The target is large ribosomal subunit protein bL9 from the PVC group.

Target sequence: MATSEVLLIEAVQGLGGEGDQVTVKAGFARNFLLPTKKAIPVNRSNRKQIEALKDRRAKREAKELDDAKAQAAKLGGTQIGIAVKTGEAGRMFGAVTSIHIHEKLVEAGYEIDRKKIHLEQPIKELGQHTFIVKVHPEVEVEMKIDVVSENPIVEPEAEEAAEGEAEAASEKE

Starting minibinder sequence: SMFDGLSPRQKRRLFRMEMEMLQGEFRMLLRLRARARGRRRRELDRMIQGTIRQMYYIYMAYRAA

The predicted pose of the binder on its target:
């Protein structure tokens, strides 16, 4: 049984994925994989070509990873904030979602796909919260968003009385 | 911090006064942004982020005092 060794340049069901070196029946390679450009032959006559292709791919992938790391560093140095409307006792009426975060990142000058922004739960409370931006499959950055109230907070009457008692106790120190 | 040496009541009054001023500035900047385009709009976006940052800093300083 004659066989041929080939490098797959795209996924082929039952054989492997892009970049896999496989051994197949020579007729299958000759009549299907090679003519349809799903693979290239692996032999002594093209060993240098294959190594050059692998080297170029490796260099391209390394550059993409480096670029992603540089973008992550810029994102990590960026601080974003959003002001929201609040009701009684500073309670938010709605939630801050990944859509709102995306808008703020775009306003800050970043071109980030919204699908790369990961927020575990919608933000329903004021203060500082975290979210993840997956710049690259191997590069993530944890970012912070400051959620503040855009309007004065109306305090309940009972809470004001408790505050007065706490203030009096503090003055003894 | 700006709250050093103040009673709890004085701290609360100062915090409310500063925060309400910043909230007023925030709302004014939003009105200007709604009418702005291009470079002016981007400048206003930066000013809005600065105002939000100030609001957050004063909030944290108050919580720590």
């Amino acid at each position: 049984m004659a066989t041929s060794e080939v490098l797959l340049i795209e996924a082929v069901q039952g054989l492997g994925g892009e970049g896999d070196q496989v051994t197949v029946k020579a007729g299958f390679a000759r009549n299907f994989l090679l003519p349809t450009k799903k693979a290239i032959p692996v032999n002594r006559s093209n060993r240098k070509q294959i190594e050059a292709l692998k080297d170029r791919r490796a260099k391209r992938e390394a550059k993409e990873l480096d670029d992603a790391k540089a973008q992550a560093a810029k994102l990590g140095g960026t601080q974003i904030g959003i002001a929201v409307k609040t009701g009684e006792a500073g309670r938010m009426f709605g939630a801050v979602t990944s859509i709102h975060i995306h808008e703020k990142l775009v306003e800050a000058g970043y071109e980030i796909d919204r699908k790369k922004i990961h927020l575990e739960q919608p933000i329903k409370e004021l203060g500082q919260h975290t979210f993840i931006v997956k710049v690259h499959p191997e590069v993530e950055v944890e970012m912070k968003i400051d959620v503040v109230s855009e309007n004065p907070i109306v305090e309940p009457e009972a809470e004001e009385a408790a505050e007065g008692e706490a203030e009096a106790a503090s003055e003894k120190e | 911090s700006m709250f050093d040496g103040l009673s709890p009541r004085q701290k609360r009054r100062l915090f409310r006064m500063e925060m309400e001023m910043l909230q007023g500035e925030f709302r004014m900047l939003l009105r200007l942004r709604a009418r702005a385009r291009g470079r002016r709009r981007r400048e206003l976006d930066r000013m809005i982020q600065g105002t939000i940052r100030q609001m957050y800093y004063i909030y944290m300083a108050y919580r720590a005092a």

All structures here are computer models, and the effects on binding are predicted from them rather than measured.

## Step 1: R33K and D45N

The binder's R33, on helix 1, forms a salt bridge with target E107, while its D45, on helix 2, puts a negative charge near that same glutamate. The binder bearing both replacements is predicted to engage the target more tightly than the start, and it becomes the working design. K33 keeps the bridge, and neutral N45 only grazes E107. Relief of charge repulsion is a plausible reason, though neither replacement is tested alone.

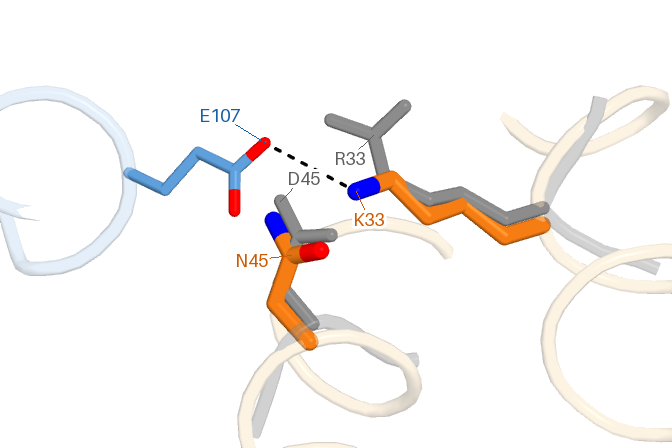
R33K and D45N beside target E107, with old side chains in gray, new ones in orange and target residues in blue. Dashes in these pictures mark polar contacts in a single prediction; the text follows the consensus of the predictions, so the two can differ.

## Step 2: Y56M

Y56, on binder helix 2, rests against target G127, Q128 and D146. The predicted outcome of Y56M is a large gain of affinity, and the replacement is kept. M56 touches target G127, D146, V147 and V148, while binder I52 gives up its contact with target A83. A flexible, nonpolar methionine probably fits along this strand better than a rigid aromatic ring does.

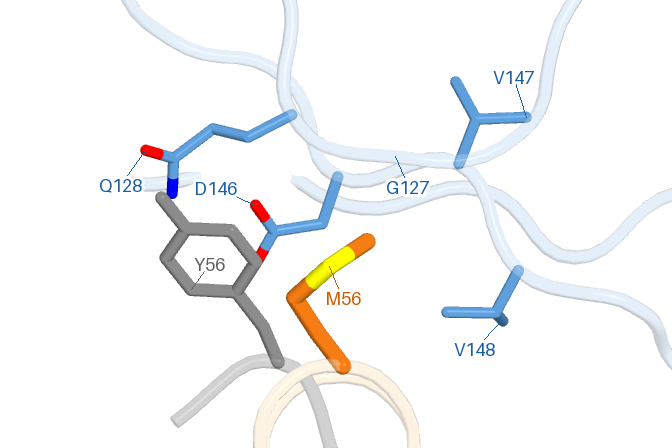
Y56M with target G127, Q128, D146, V147 and V148.

## Step 3: R39A and M56Y

Consider two replacements on binder helix 2, where R39 has no stable target partner and M56 lies against target G127 and D146 to V148. Together they greatly hurt predicted binding and are dropped. A39 makes no lasting contact, the restored tyrosine misses target V147, and binder Y59 loses target L126. Since step 2 isolates position 56, the tyrosine is the likely cause.

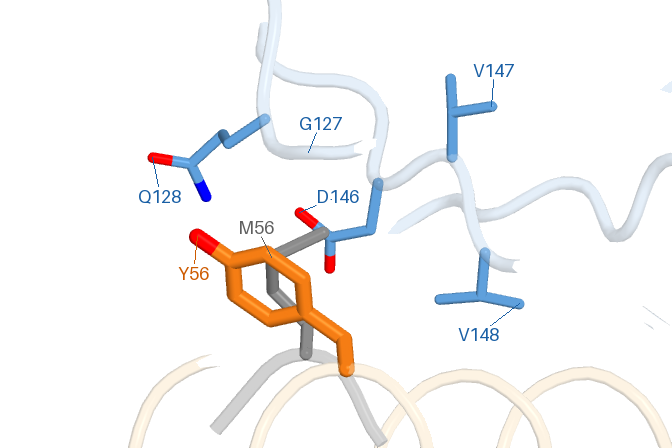
M56Y with target G127, Q128 and D146 to V148.

## Step 4: E20I and Q23E

On binder helix 1, E20 touches target P152, while Q23 hydrogen-bonds to the backbone of target S149 and N151 and lies along E150 to P152. With E20I and Q23E, the modelled binder holds far less tightly than the working design, which stands. I20 hardly reaches P152, and E23 stays against the loop without the hydrogen bonds. Glutamate lacks glutamine's donor group and brings negative charge beside target E150, which may outweigh a new bridge from binder R16 to target E160.

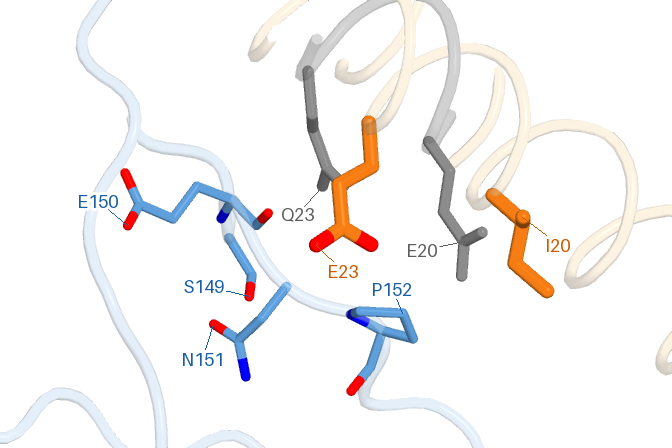
Q23E and E20I with target S149 to P152.

## Step 5: R40D and Y57L

Neither R40 nor Y57, both on binder helix 2, contacts the target consistently. For R40D with Y57L, the prediction is essentially unchanged affinity, so the pair is not adopted. The new side chains also find no regular partner. A salt bridge appears between binder R53 and target D146, without an evident net benefit.

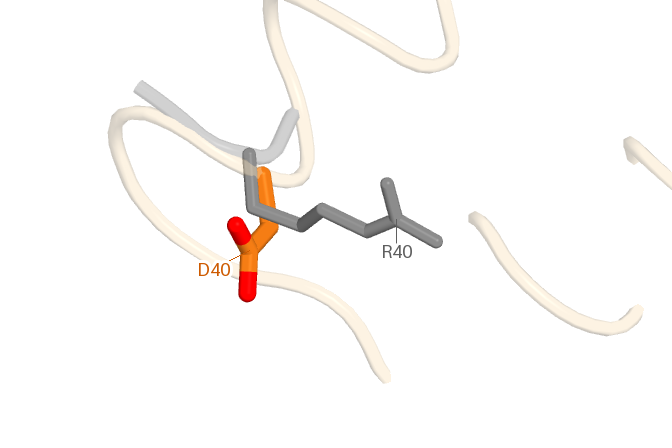
R40D, with no target residue near enough to draw.

## Step 6: R12K

Let's talk about R12K, on binder helix 1, where the arginine leans on target E163 and pairs with its charge. It makes little difference to predicted binding, and R12 stays. K12 bridges to target E155, E159 and E163, and binder R13 and R16 gain bridges to target E167 and E163, respectively. Such charge pairs may add little because water competes for them.

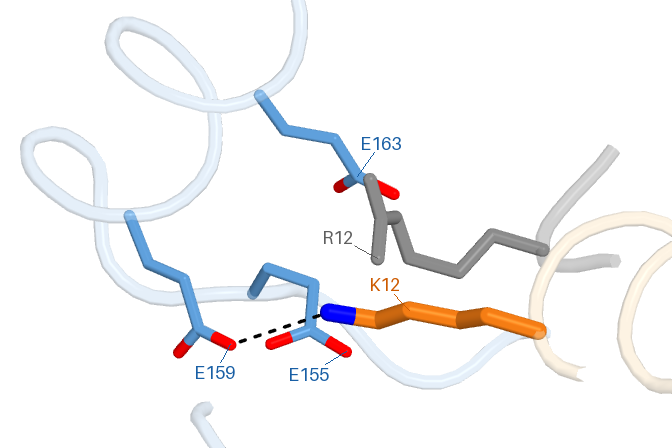
R12K with target E155, E159 and E163.

## Step 7: R9Y and Q49N

Binder R9, on helix 1, forms a salt bridge with target E167. Binder Q49, on helix 2, sits against target I80 and G81 and hydrogen-bonds to the G81 backbone. The variant bearing R9Y and Q49N is expected to bind less tightly than the working design and is set aside. Y9 touches target E163 and E167 without a bridge, and N49 loses the hydrogen bond, probably because asparagine is one carbon shorter. Either loss could matter.

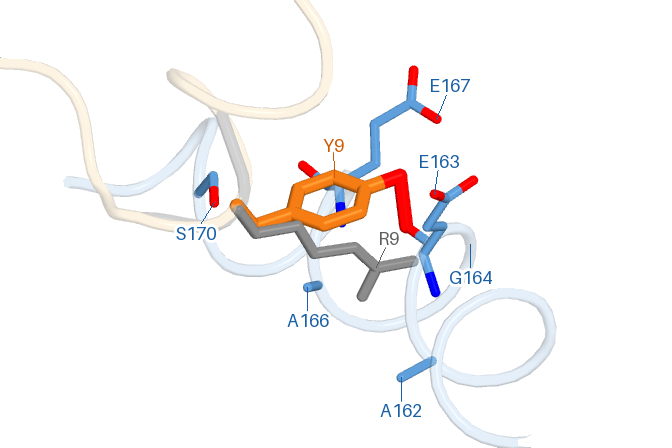
R9Y near target E163 and E167, with the old binder laid onto the new pose.

## Step 8: R9Q

Here the binder's R9, the salt-bridge partner of target E167, is replaced alone. The predicted outcome is no real change in affinity, and the working design keeps arginine. Q9 still rests on E167 without the charge pair. That bridge thus seems dispensable, which points to Q49N or the bulk of Y9 as the trouble in step 7.

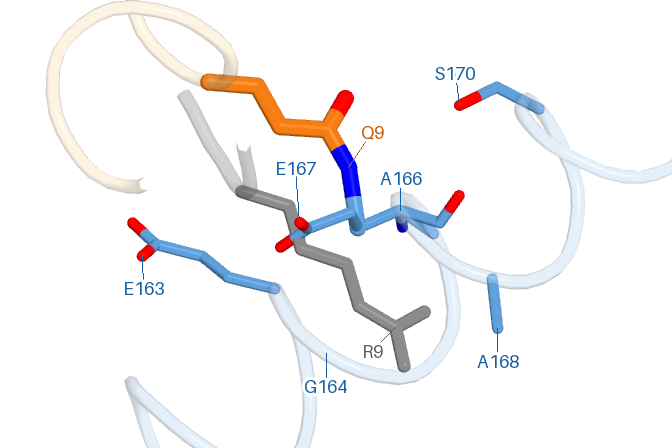
R9Q with target E167 and its neighbours, including E163 and S170.

## Step 9: R12K and Q23L

Now take R12K with Q23L, which alter the binder's partners for target E163 and for the backbone of target S149 and N151. The pair hurts predicted binding and is not kept. K12 only brushes target E155, and L23 lies along the loop without hydrogen bonds. Binder E20 and F26 also lose target P152 and E150, respectively. As R12K alone is neutral, leucine's lack of an amide is the likelier cause.

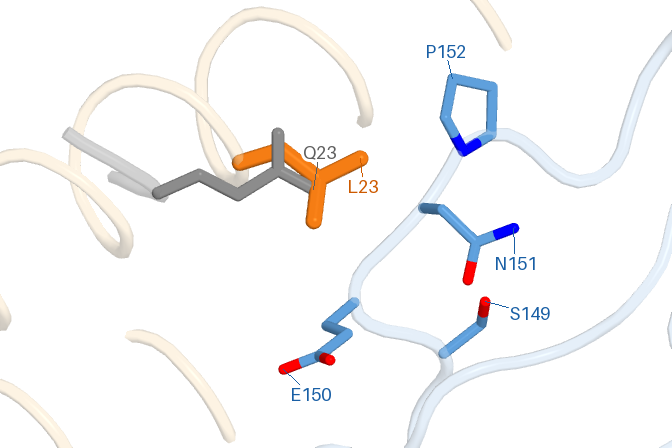
Q23L with target S149 to P152.

## Step 10: Q23K and F26H

Binder Q23 holds the backbone of target S149 and N151, and F26, one turn along helix 1, touches target A83 and E150. A binder carrying Q23K and F26H is predicted to engage far less tightly than the working design, which is retained. The variant cannot be placed reliably on the target, so its contacts offer no explanation. Losing the glutamine's hydrogen bonds would fit steps 4 and 9.

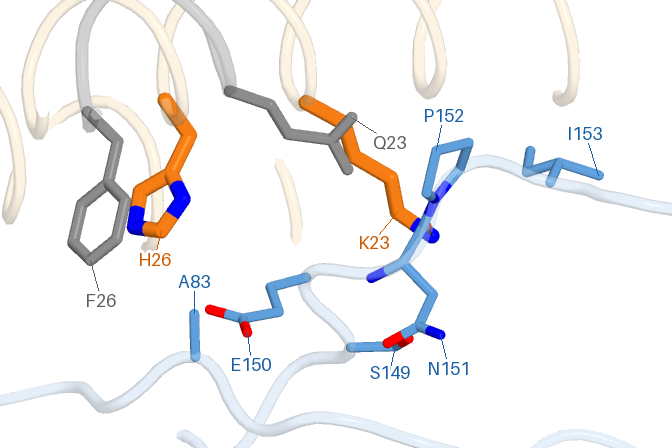
Q23K and F26H with target A83 and S149 to I153.

## Step 11: S7P

S7 sits in a binder loop and has no persistent target contact. For S7P, computed affinity is about the same, and serine remains. Proline finds no stable partner either, and the loop apparently tolerates its more restricted backbone.

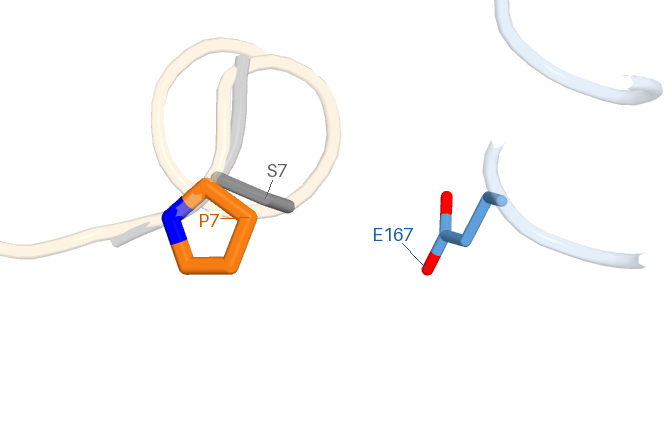
S7P with target E167.

## Step 12: Q23V

Let's look at Q23V, which replaces only the binder glutamine bonded to target S149 and N151. It weakens predicted binding and is discarded. V23 touches just target E150, with no hydrogen bonds and no hold on N151 or P152. This isolates position 23 and suggests that it needs glutamine's combination of reach and a neutral amide.

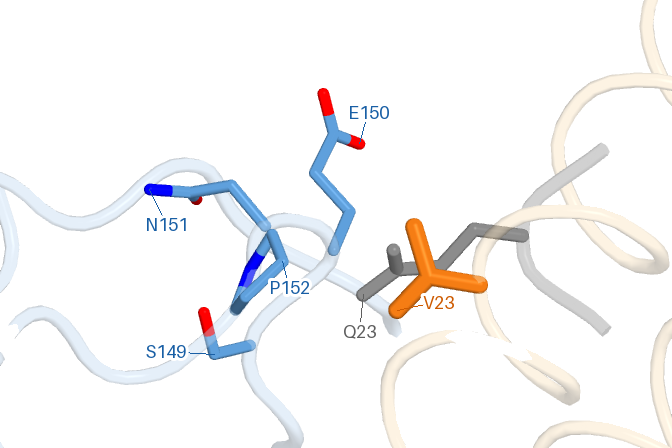
Q23V with target S149 to P152.

## Step 13: I52H and Y59V

On binder helix 2, I52 nestles against target G81, I82 and V148, and Y59 covers target L126 and G127. With I52H and Y59V, the binder is expected to hold far less tightly than the working design, so neither is kept. No trustworthy bound arrangement emerges. A polar ring on a nonpolar patch and a smaller residue at 59 could both cost packing, but that is conjecture.

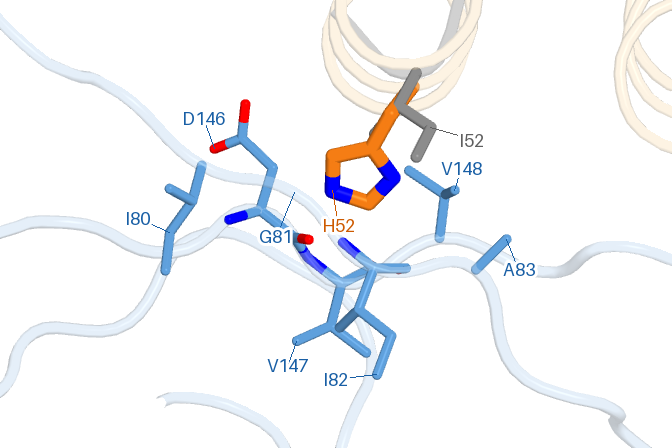
I52H near target G81, I82 and V148, with the variant laid onto the earlier design's pose.

## Step 14: I52L and M55Q

Binder I52 and M55, a helical turn apart, both touch target V148, and I52 also meets G81 and I82. The predicted outcome of I52L with M55Q is a large loss of affinity, and both are dropped. L52 keeps the same partners, but Q55 only skims target V148 and S149, and binder F26 loses target E150. Poorer nonpolar cover of V148 may be responsible, although leucine's different shape could contribute.

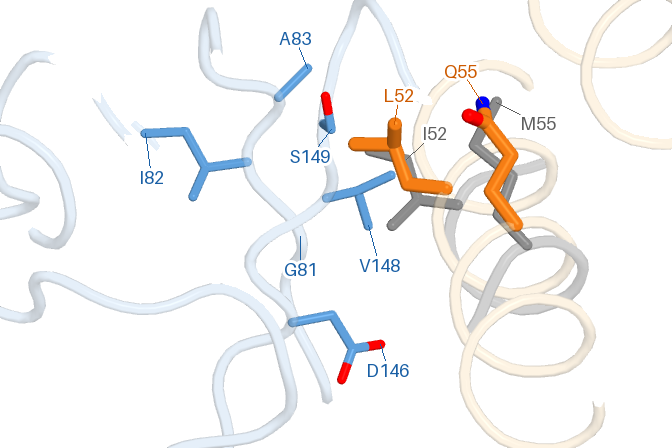
I52L and M55Q with target G81 to A83, D146, V148 and S149.

## Step 15: F26H and Y57L

Consider F26H with Y57L. Binder F26 lies against target A83 and E150, while binder Y57 has no regular partner. The pair helps predicted binding and joins the working design. H26 scarcely meets A83, and binder R27 loses its hydrogen bond to the E150 backbone, but binder R53 gains a bridge to target D146. That bridge also accompanies Y57L in step 5 without a gain, so the contacts do not readily explain this result. Tolerance of H26 here does cast suspicion on Q23K in step 10.

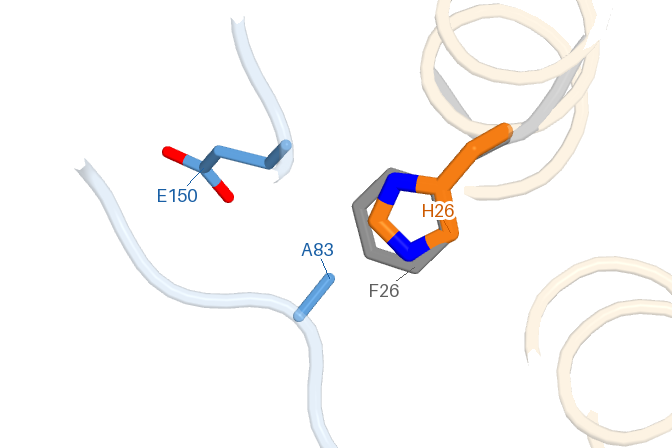
F26H with target A83 and E150.

## Step 16: I52V and R53E

Binder I52 contacts target G81, I82 and V148, and its neighbour R53 rests on target Q79 and bridges to D146. The binder bearing I52V and R53E is predicted to engage far less tightly than the working design and is set aside. V52 no longer reaches I82, and E53 loses the bridge and only grazes Q79. Binder Q49 and M56 also lose packing against target G81 and V147, respectively. A smaller side chain and a reversed charge probably loosen helix 2, in unknown shares.

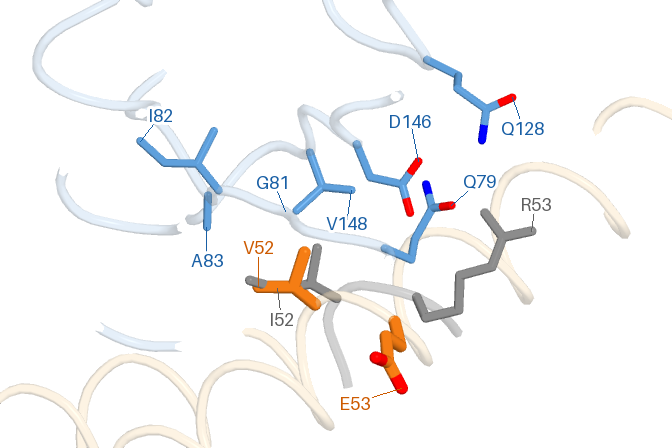
I52V and R53E with target Q79, G81, I82, D146 and V148.

## Step 17: Q10K and Q49Y

Binder Q10, on helix 1, just brushes target E167, while binder Q49 touches target I80 and bonds to the G81 backbone. For Q10K with Q49Y, the prediction is a loss of affinity, and neither is adopted. K10 remains marginal. Y49 lies across target Q79 to G81 and hydrogen-bonds to Q79 instead. As in step 7, giving up the G81 backbone bond is a plausible cost.

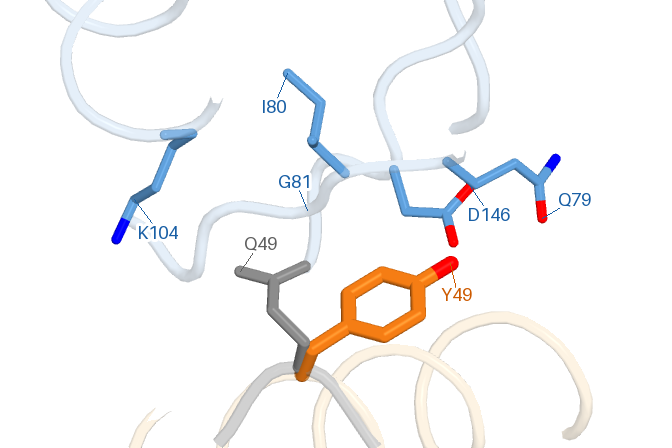
Q49Y with target Q79 to G81, K104 and D146.

## Step 18: S7H and E20N

Let's turn to S7H and E20N. The binder's S7 now lightly touches target E167, and its E20 rests on target P152. The pair leaves predicted binding about the same and is not carried forward. H7 has no lasting contact and N20 hardly meets P152, suggesting that this packing matters little and that Q23E is the larger problem in step 4.

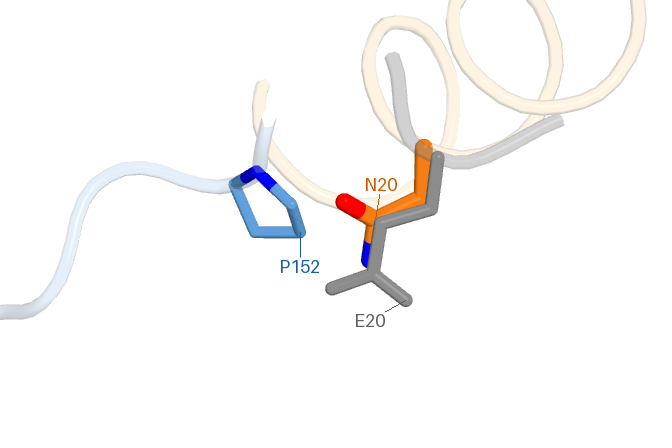
E20N with target P152.

## The best design and what the target favors

The best design is that of step 15, which carries F26H, R33K, D45N, Y56M and Y57L. It is predicted to bind far more tightly than the start, with a confidently modelled interface.

Final sequence: SMFDGLSPRQKRRLFRMEMEMLQGEHRMLLRLKARARGRRRRELNRMIQGTIRQMMLIYMAYRAA

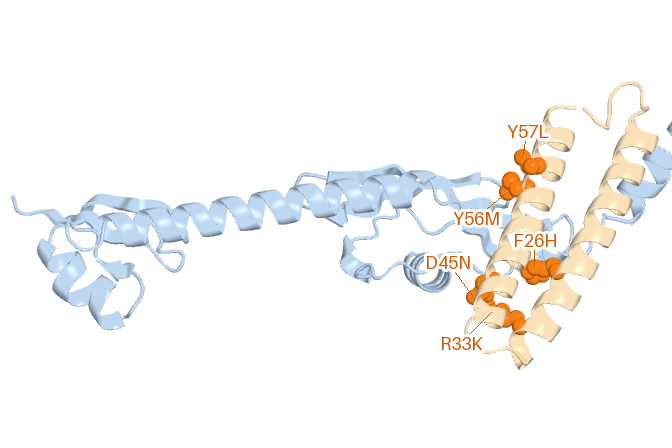
The whole final complex, with the target pale blue, the binder pale orange and side chains that differ from the start as orange spheres.

The predictions favor a nonpolar face on binder helix 2, set against the target strands around I82 and V148. Methionine over tyrosine at binder position 56 is the clearest single preference. Binder I52, M55 and Y59 complete this face, and R53 pairs with target D146 beside it. Smaller, more polar or oppositely charged residues fare poorly at these four positions, although they are only tested in pairs.

The predictions also favor glutamines that reach the target backbone: binder Q23 for S149 and N151 and, less certainly, binder Q49 for G81. They argue against charged or aliphatic residues at 23, and probably against shorter or aromatic ones at 49. Near target E107, they favor a positive residue at binder position 33 with a neutral one at 45, and elsewhere binder H26 and L57 as a pair. Adding or removing salt bridges to the target's acidic C-terminal stretch appears to do little for predicted affinity.